User: The target is a putative restriction endonuclease domain-containing protein from Spirochaetes bacterium GWB1_36_13.

Target sequence: MNAIKQEYLPHYTYDDYLLWEGKWELVFGVPYAMSPSPSRKHQVVSGKIYQLFSQKLILCPKCQTLFAFDWKIDEDTIVCPDNLIVCGKEIGEKFLIKTPALIFEILSPSTAFKDRNLKFELYQAAGVKYYCIVDPEKEKIEVYEWINQKYEKKLETRNGSFDFTIESCLVSFQFQAIWES

Starting binder: NRAAMLEKLKRIAENLKEYIEEYIEEYEERGGHDEEEEEEFEEVLEELEQFKEFLERLIERLEQELAQQ

A model of the two together, with the target as the first chain:
């Protein structure tokens, strides 16, 4: 910012966001237009995560899995995770009003920097217990667990497994199952 | 605390912006190949430029937030 700047940066909120068309995210009042359609491979991985987690959660009736559902972190910060797990009652109808227990973000070339840096910090600050970064091109997953208010990388694998503890439910998830091969 | 978080996020955004600028230059040097690859190339490039612009606005917003601390 310098002496010749004439414009003020708009600070958008969720009330503004509701009026927009298309897919958007909002970070501290700064909008970001999301790609209208993810790649086929991205969609397949997301769909398999949803399907497999839905099956695992049959024995965890307090929890549900959603995909591409808005989460209002704050009045000026709205994200749309690729996949999430949320537990308890009254989670919201138009947007998630409580912190999910688990988020998956599936990388694309243009979003990888945001997912690895900005969203990592946002989710850590919000206390999301598990954050998984999924690279569909390398068929690789990184699992971060929130411990003492910080993410610790617990796993980096192609075909390994991980035991998620979500609201006293133990969910053993095998990552080999989310790939096409 | 909030001020420490905002400073960390601003530093991350600044580093990402610098990195994205270099990435865009390298990506432009590769260029497209055939017609289908050229269309995909242009789409990715446009998304990277949009992300750079987003980071510029985010840095400015975070500077404003920090000035109010």
């Amino acid at each position: 910012m310098n002496a010749i700047k004439q414009e003020y940066l708009p600070h958008y909120t969720y009330d503004d966001y509701l009026l927009w068309e298309g897919k958007w995210e909002l970070v501290f009042g700064v909008p970001y237009a999301m790609s209208p359609s993810p790649s086929r491979k991205h969609q397949v991985v997301s769909g398999k995560i949803y399907q497999l987690f839905s099956q695992k959660l049959i024995l965890c009736p307090k929890c549900q899995t959603l995909f591409a559902f808005d989460w209002k972190i704050d009045e000026d910060t709205i994200v749309c995770p690729d996949n999430l797990i949320v537990c308890g009652k009254e989670i919201g109808e138009k947007f998630l009003i409580k912190t999910p227990a688990l988020i998956f973000e599936i990388l694309s070339p243009s979003t990888a920097f945001k997912d690895r840096n900005l969203k990592f910090e946002l989710y850590q600050a919000a206390g999301v217990k598990y954050y998984c970064i999924v690279d569909p091109e390398k068929e690789k997953i990184e699992v971060y667990e929130w411990i003492n208010q910080k993410y610790e990388k617990k796993l980096e694998t192609r075909n390994g497994s991980f035991d998620f503890t979500i609201e006293s439910c133990l969910v053993s998830f095998q990552f080999q199952a989310i790939w096409e091969s | 605390n909030r001020a420490a978080m905002l400073e960390k996020l601003k530093r991350i955004a600044e580093n990402l912006k610098e990195y994205i600028e270099e990435y865009i230059e390298e990506y432009e040097e590769r260029g497209g190949h055939d017609e289908e690859e050229e269309e995909e190339f242009e789409e990715v490039l446009e998304e990277l430029e949009q992300f750079k612009e987003f980071l510029e606005r985010l840095i400015e917003r975070l500077e404003q937030e920090l000035a109010q601390q």

Advisor: All structures and binding changes here are computed predictions, not laboratory measurements.

User: How would L16Y change the binder's engagement with the target?

Advisor: It is predicted to weaken engagement. L16, in the binder's first helix, rests against the target's F113 and N117. With tyrosine there is no reliable pose, perhaps because the larger ring does not fit. The starting design remains the current lead.

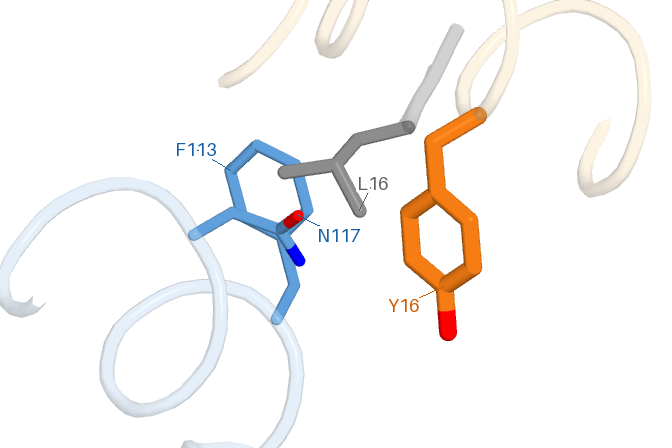
L16Y beside target F113 and N117, with the old side chain gray, the new one orange and target residues blue. The close-ups each come from a single predicted structure, whose polar contacts are dashed; only those that persist from model to model count as bonds in the text.

User: Would I12V strengthen the binder's grip?

Advisor: No, predicted binding stays roughly where it was. Valine is one carbon smaller but keeps this first-helix position against target N117 and E121, while binder L58 picks up target V27. The swap is not kept.

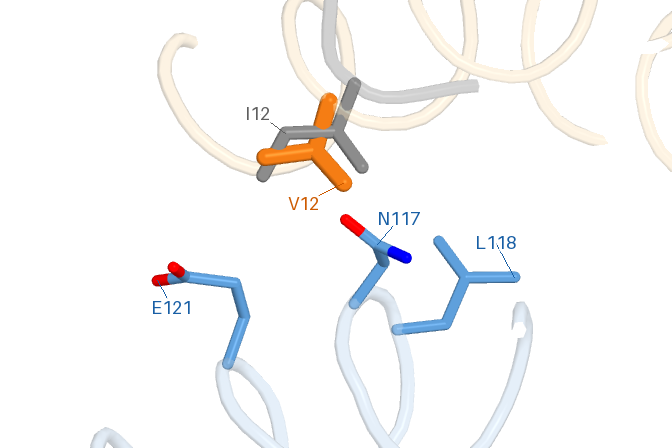
I12V with target N117, L118 and E121.

User: Predict the consequence of F54H for target engagement.

Advisor: Probably much weaker engagement. F54, in the binder's second helix, nestles among target V27, V30, P31, Y32 and L118. Histidine leaves no dependable pose, likely because its smaller, polar ring suits this greasy patch poorly. F54 stays.

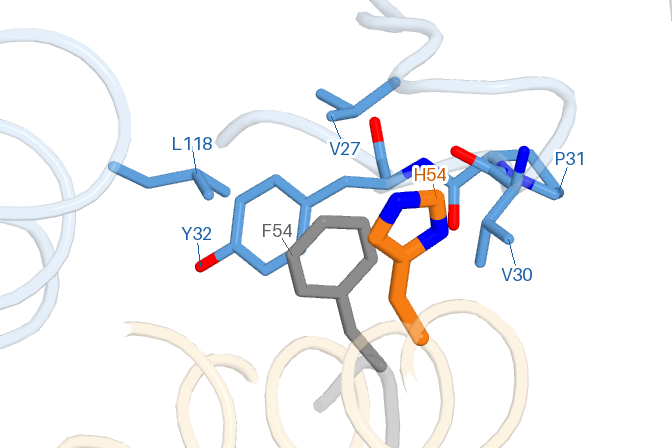
F54H, laid onto the earlier design's pose, with target V27, V30, P31, Y32 and L118.

User: How would E47R change engagement?

Advisor: It weakens modelled engagement and is dropped. In the second helix, E47 hydrogen-bonds to target S110. Arginine still touches S110 but bonds instead to target Y32 and the backbone of A33, while binder R57 loses target L9. Its length or positive charge may outweigh the new bonds.

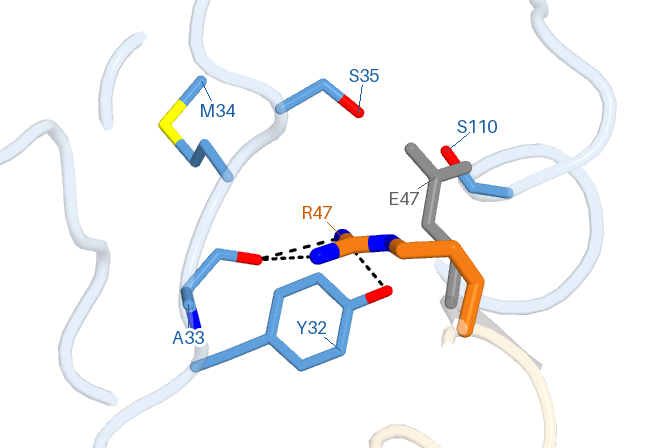
E47R with target Y32, A33, M34, S35 and S110.

User: Would E60I strengthen the grip?

Advisor: Yes, it strengthens predicted binding. E60, late in the second helix, lies against L9 in a target loop. Isoleucine keeps that contact and adds target Q6, and a nonpolar side chain is plausibly a better neighbour for leucine. This variant becomes the current lead.

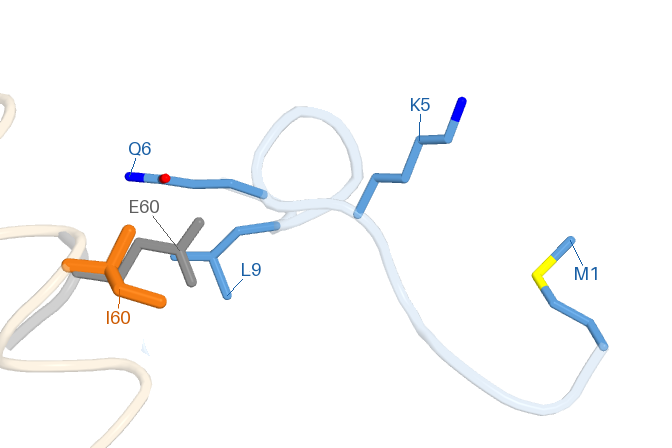
E60I with target M1, K5, Q6 and L9.

User: With I60 in place, predict the consequence of F54H.

Advisor: Probably far weaker engagement again, so it is discarded. Phenylalanine covers the same patch around target V30 and L118, and histidine again yields no trustworthy pose. I60 does not appear to compensate.

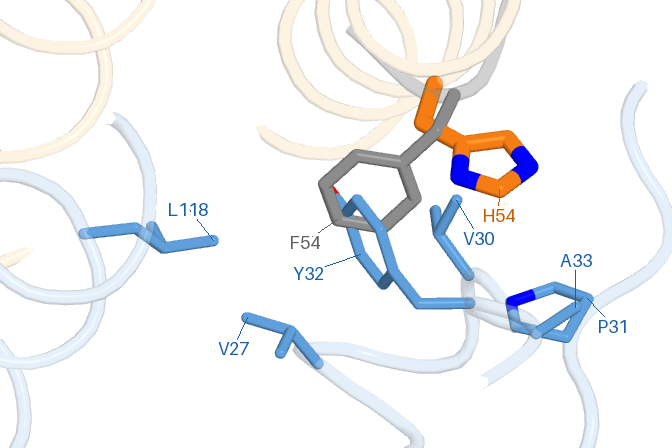
F54H with target V27, V30, P31, Y32, A33 and L118.

User: How would E21K change engagement?

Advisor: It strengthens computed engagement and joins E60I in the current lead. Neither residue at this first-helix position touches the target consistently, so contacts do not explain the gain. An indirect effect of reversing a charge on this acidic binder is possible.

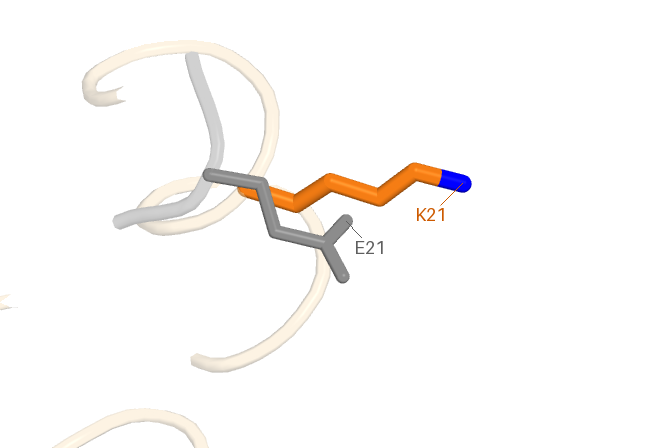
E21K, with no target residue close enough to draw.

User: Would K8T strengthen the grip?

Advisor: Yes, by a large predicted margin, and it enters the current lead. Binder K8 forms a salt bridge with target E121, whereas threonine simply rests against it. Binder I12 and N15 now reach target F113, and R2 reaches target F28. Binder L6 and L9 leave F28, and that L9 also leaves E121. The shorter side chain may let the first helix settle into a better position.

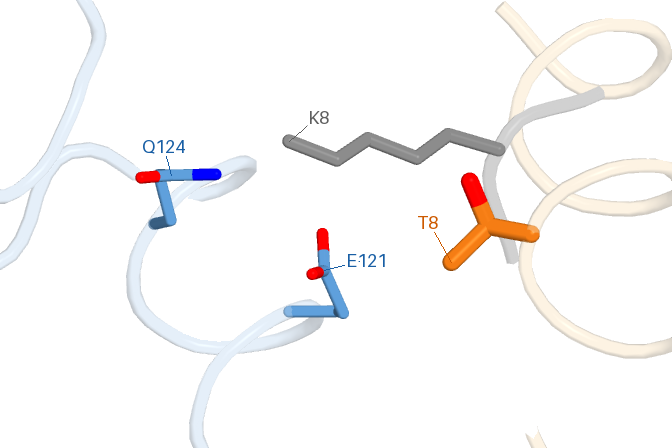
K8T with target E121 and Q124.

User: Predict the consequence of Y19E.

Advisor: Probably weaker engagement, so Y19 stays. Its ring lies against target F113, which glutamate only grazes, and a charged group is likely a poor substitute beside an aromatic ring. The first helix also reverts to the contacts it had before K8T, with binder I12 and N15 losing F113.

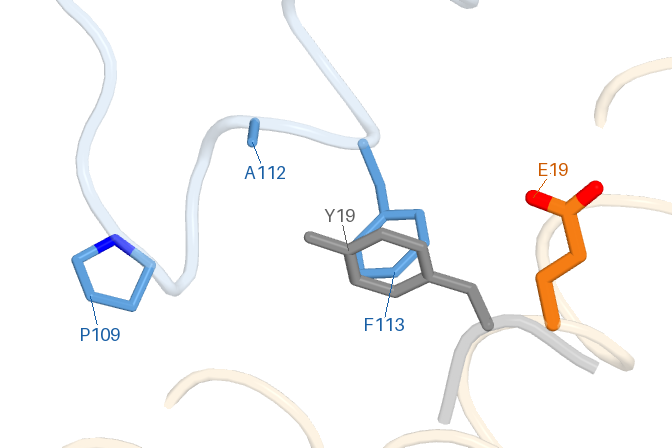
Y19E with target P109, A112 and F113.

User: How would I12V change engagement in the current lead?

Advisor: It greatly weakens predicted engagement and is rejected. I12 now touches target F113 and N117, but valine trades F113 for E121. The first helix returns to its older contacts, and binder V44 loses target P109. Isoleucine's extra carbon seems to matter once this position reaches F113, which would explain why the same swap was tolerated earlier.

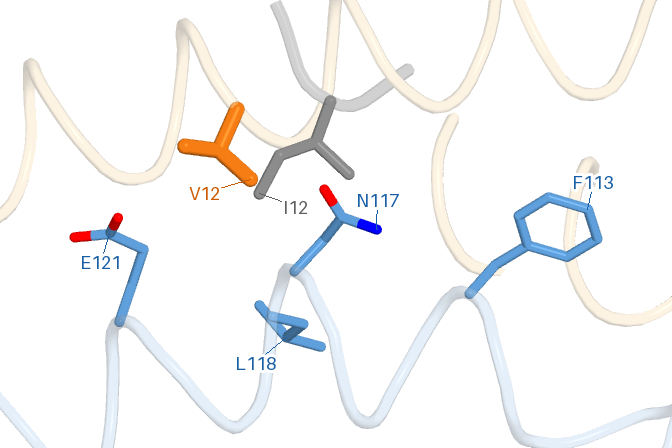
I12V with target F113, N117, L118 and E121.

User: Would L6A strengthen the grip?

Advisor: No, modelled binding is about the same. Binder L6 no longer has a lasting target contact, and alanine makes none either, so there is presumably little to lose. Binder R57 gains target V30 and L58 gains target L118, without clear benefit. The current lead stands.

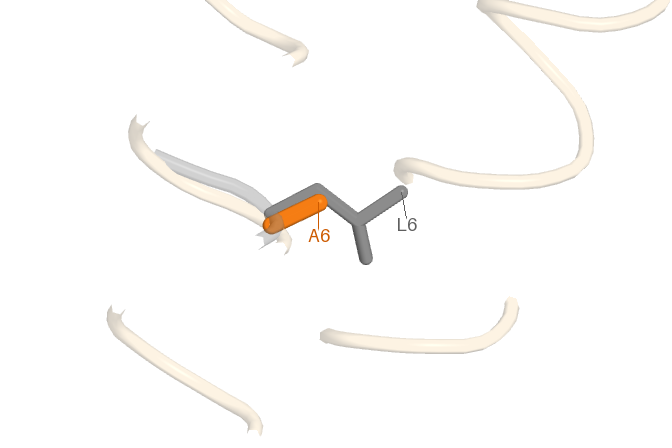
L6A, with no target residue close enough to draw.

User: Predict the consequence of I20V.

Advisor: Probably much weaker engagement, so it is set aside. Binder I20 has no persistent target contact in the current lead. Valine does touch target F113, but binder I12 and N15 lose that ring as the older arrangement returns. I20 may help position the first helix, though its own contacts cannot show how.

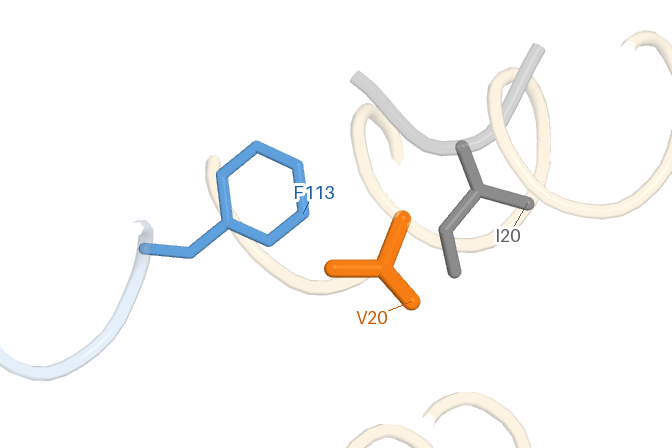
I20V with target F113.

User: How would V44I change engagement?

Advisor: It leaves predicted engagement essentially unchanged. V44, in the second helix, meets P109 in a target loop, and isoleucine also reaches S110. There seems to be room for the extra carbon but little reward, and V44 stays.

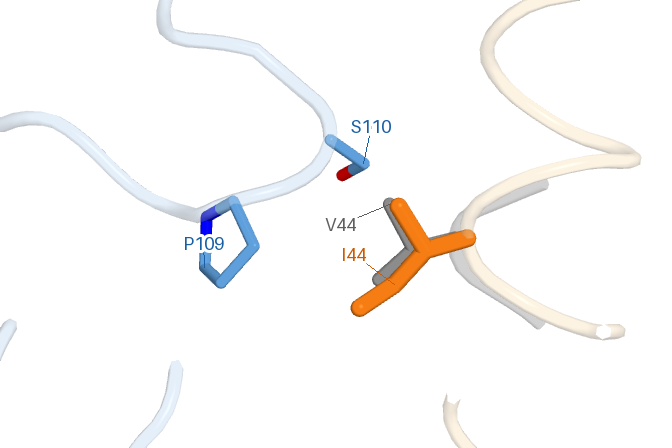
V44I with target P109 and S110.

User: Would R61Y strengthen the grip?

Advisor: No, the predicted grip is far weaker. R61, late in the second helix, lies against target H11 and V30. Tyrosine keeps H11 but exchanges V30 for F28, while binder R2 loses F28, and I12 and N15 lose target F113. A rigid ring may fit less well than flexible, charged arginine, which is retained.

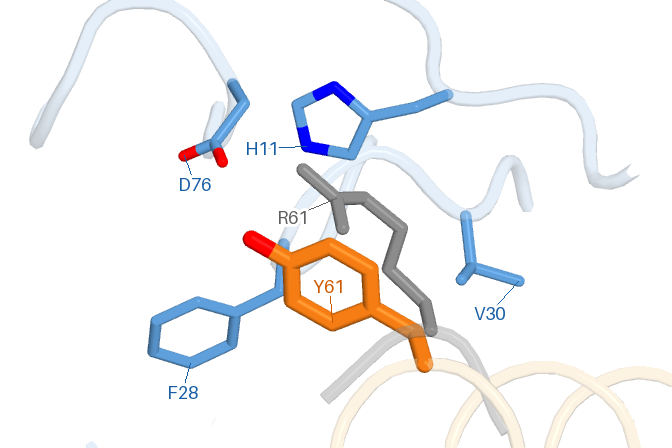
R61Y with target H11, F28, V30 and D76.

User: Predict the consequence of L62M.

Advisor: Probably no real change. Both side chains sit against target F28, and binder R61 adds a contact with target L9. Either nonpolar residue seems to suit the ring, and the current lead keeps leucine.

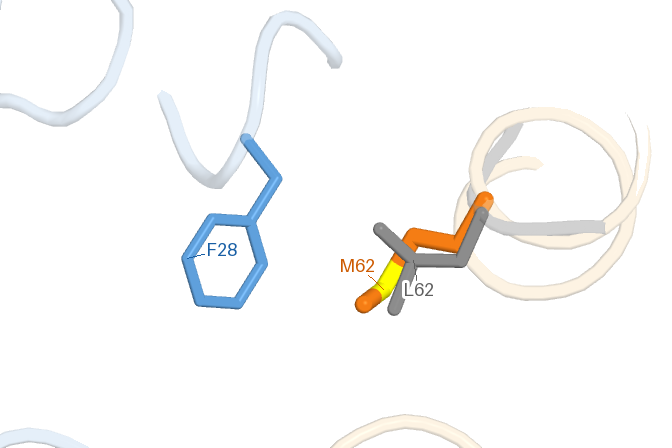
L62M with target F28.

User: How would E47S change engagement?

Advisor: It leaves computed engagement about level and is not adopted. Serine stays against target S110 but lacks glutamate's hydrogen bond. That bond therefore looks dispensable, suggesting that the setback with E47R came from arginine itself.

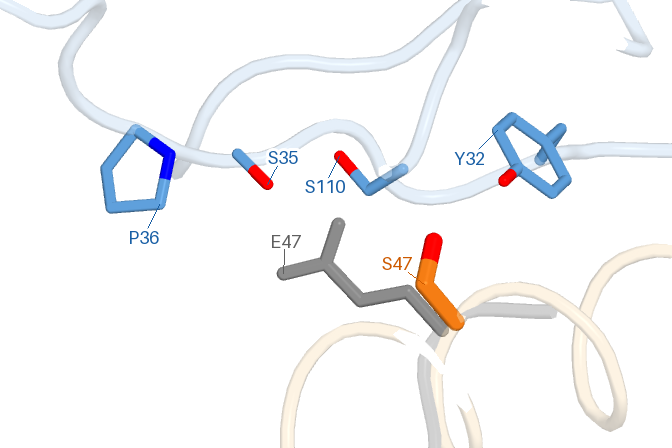
E47S with target Y32, S35, P36 and S110.

User: Which design comes out best overall?

Advisor: The one carrying K8T, E21K and E60I, which has a confidently modelled interface and is predicted to bind far better than the start.

Final binder: NRAAMLETLKRIAENLKEYIKEYIEEYEERGGHDEEEEEEFEEVLEELEQFKEFLERLIIRLEQELAQQ

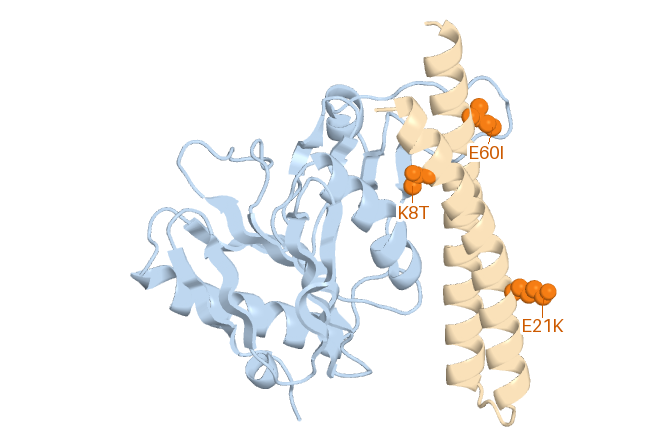
The final complex, with the target pale blue, the binder pale orange and the side chains changed from the start as orange spheres.

User: What does this target want from a binder?

Advisor: The predictions favor nonpolar packing on two areas. One spans target V27, F28, V30, P31, Y32 and L118, covered by the binder's second helix, with phenylalanine at 54 flanked by F51 and L58, and leucine or methionine at 62. Nearby, isoleucine at 60 suits target L9, and arginine at 61 suits H11 and V30.

The other centres on target F113, met by binder I12, N15, L16, Y19 and F51. The first helix fares best with short threonine at 8, even at the cost of a salt bridge. Isoleucine at 20 and lysine at 21 are also favored, despite lacking steady contacts.

Binder positions 6 and 44 tolerate the changes tried, and 47 accepts serine. The predictions argue against histidine at 54, tyrosine at 16 or 61, glutamate at 19, arginine at 47 and, with T8 in place, trimming 12 or 20 to valine.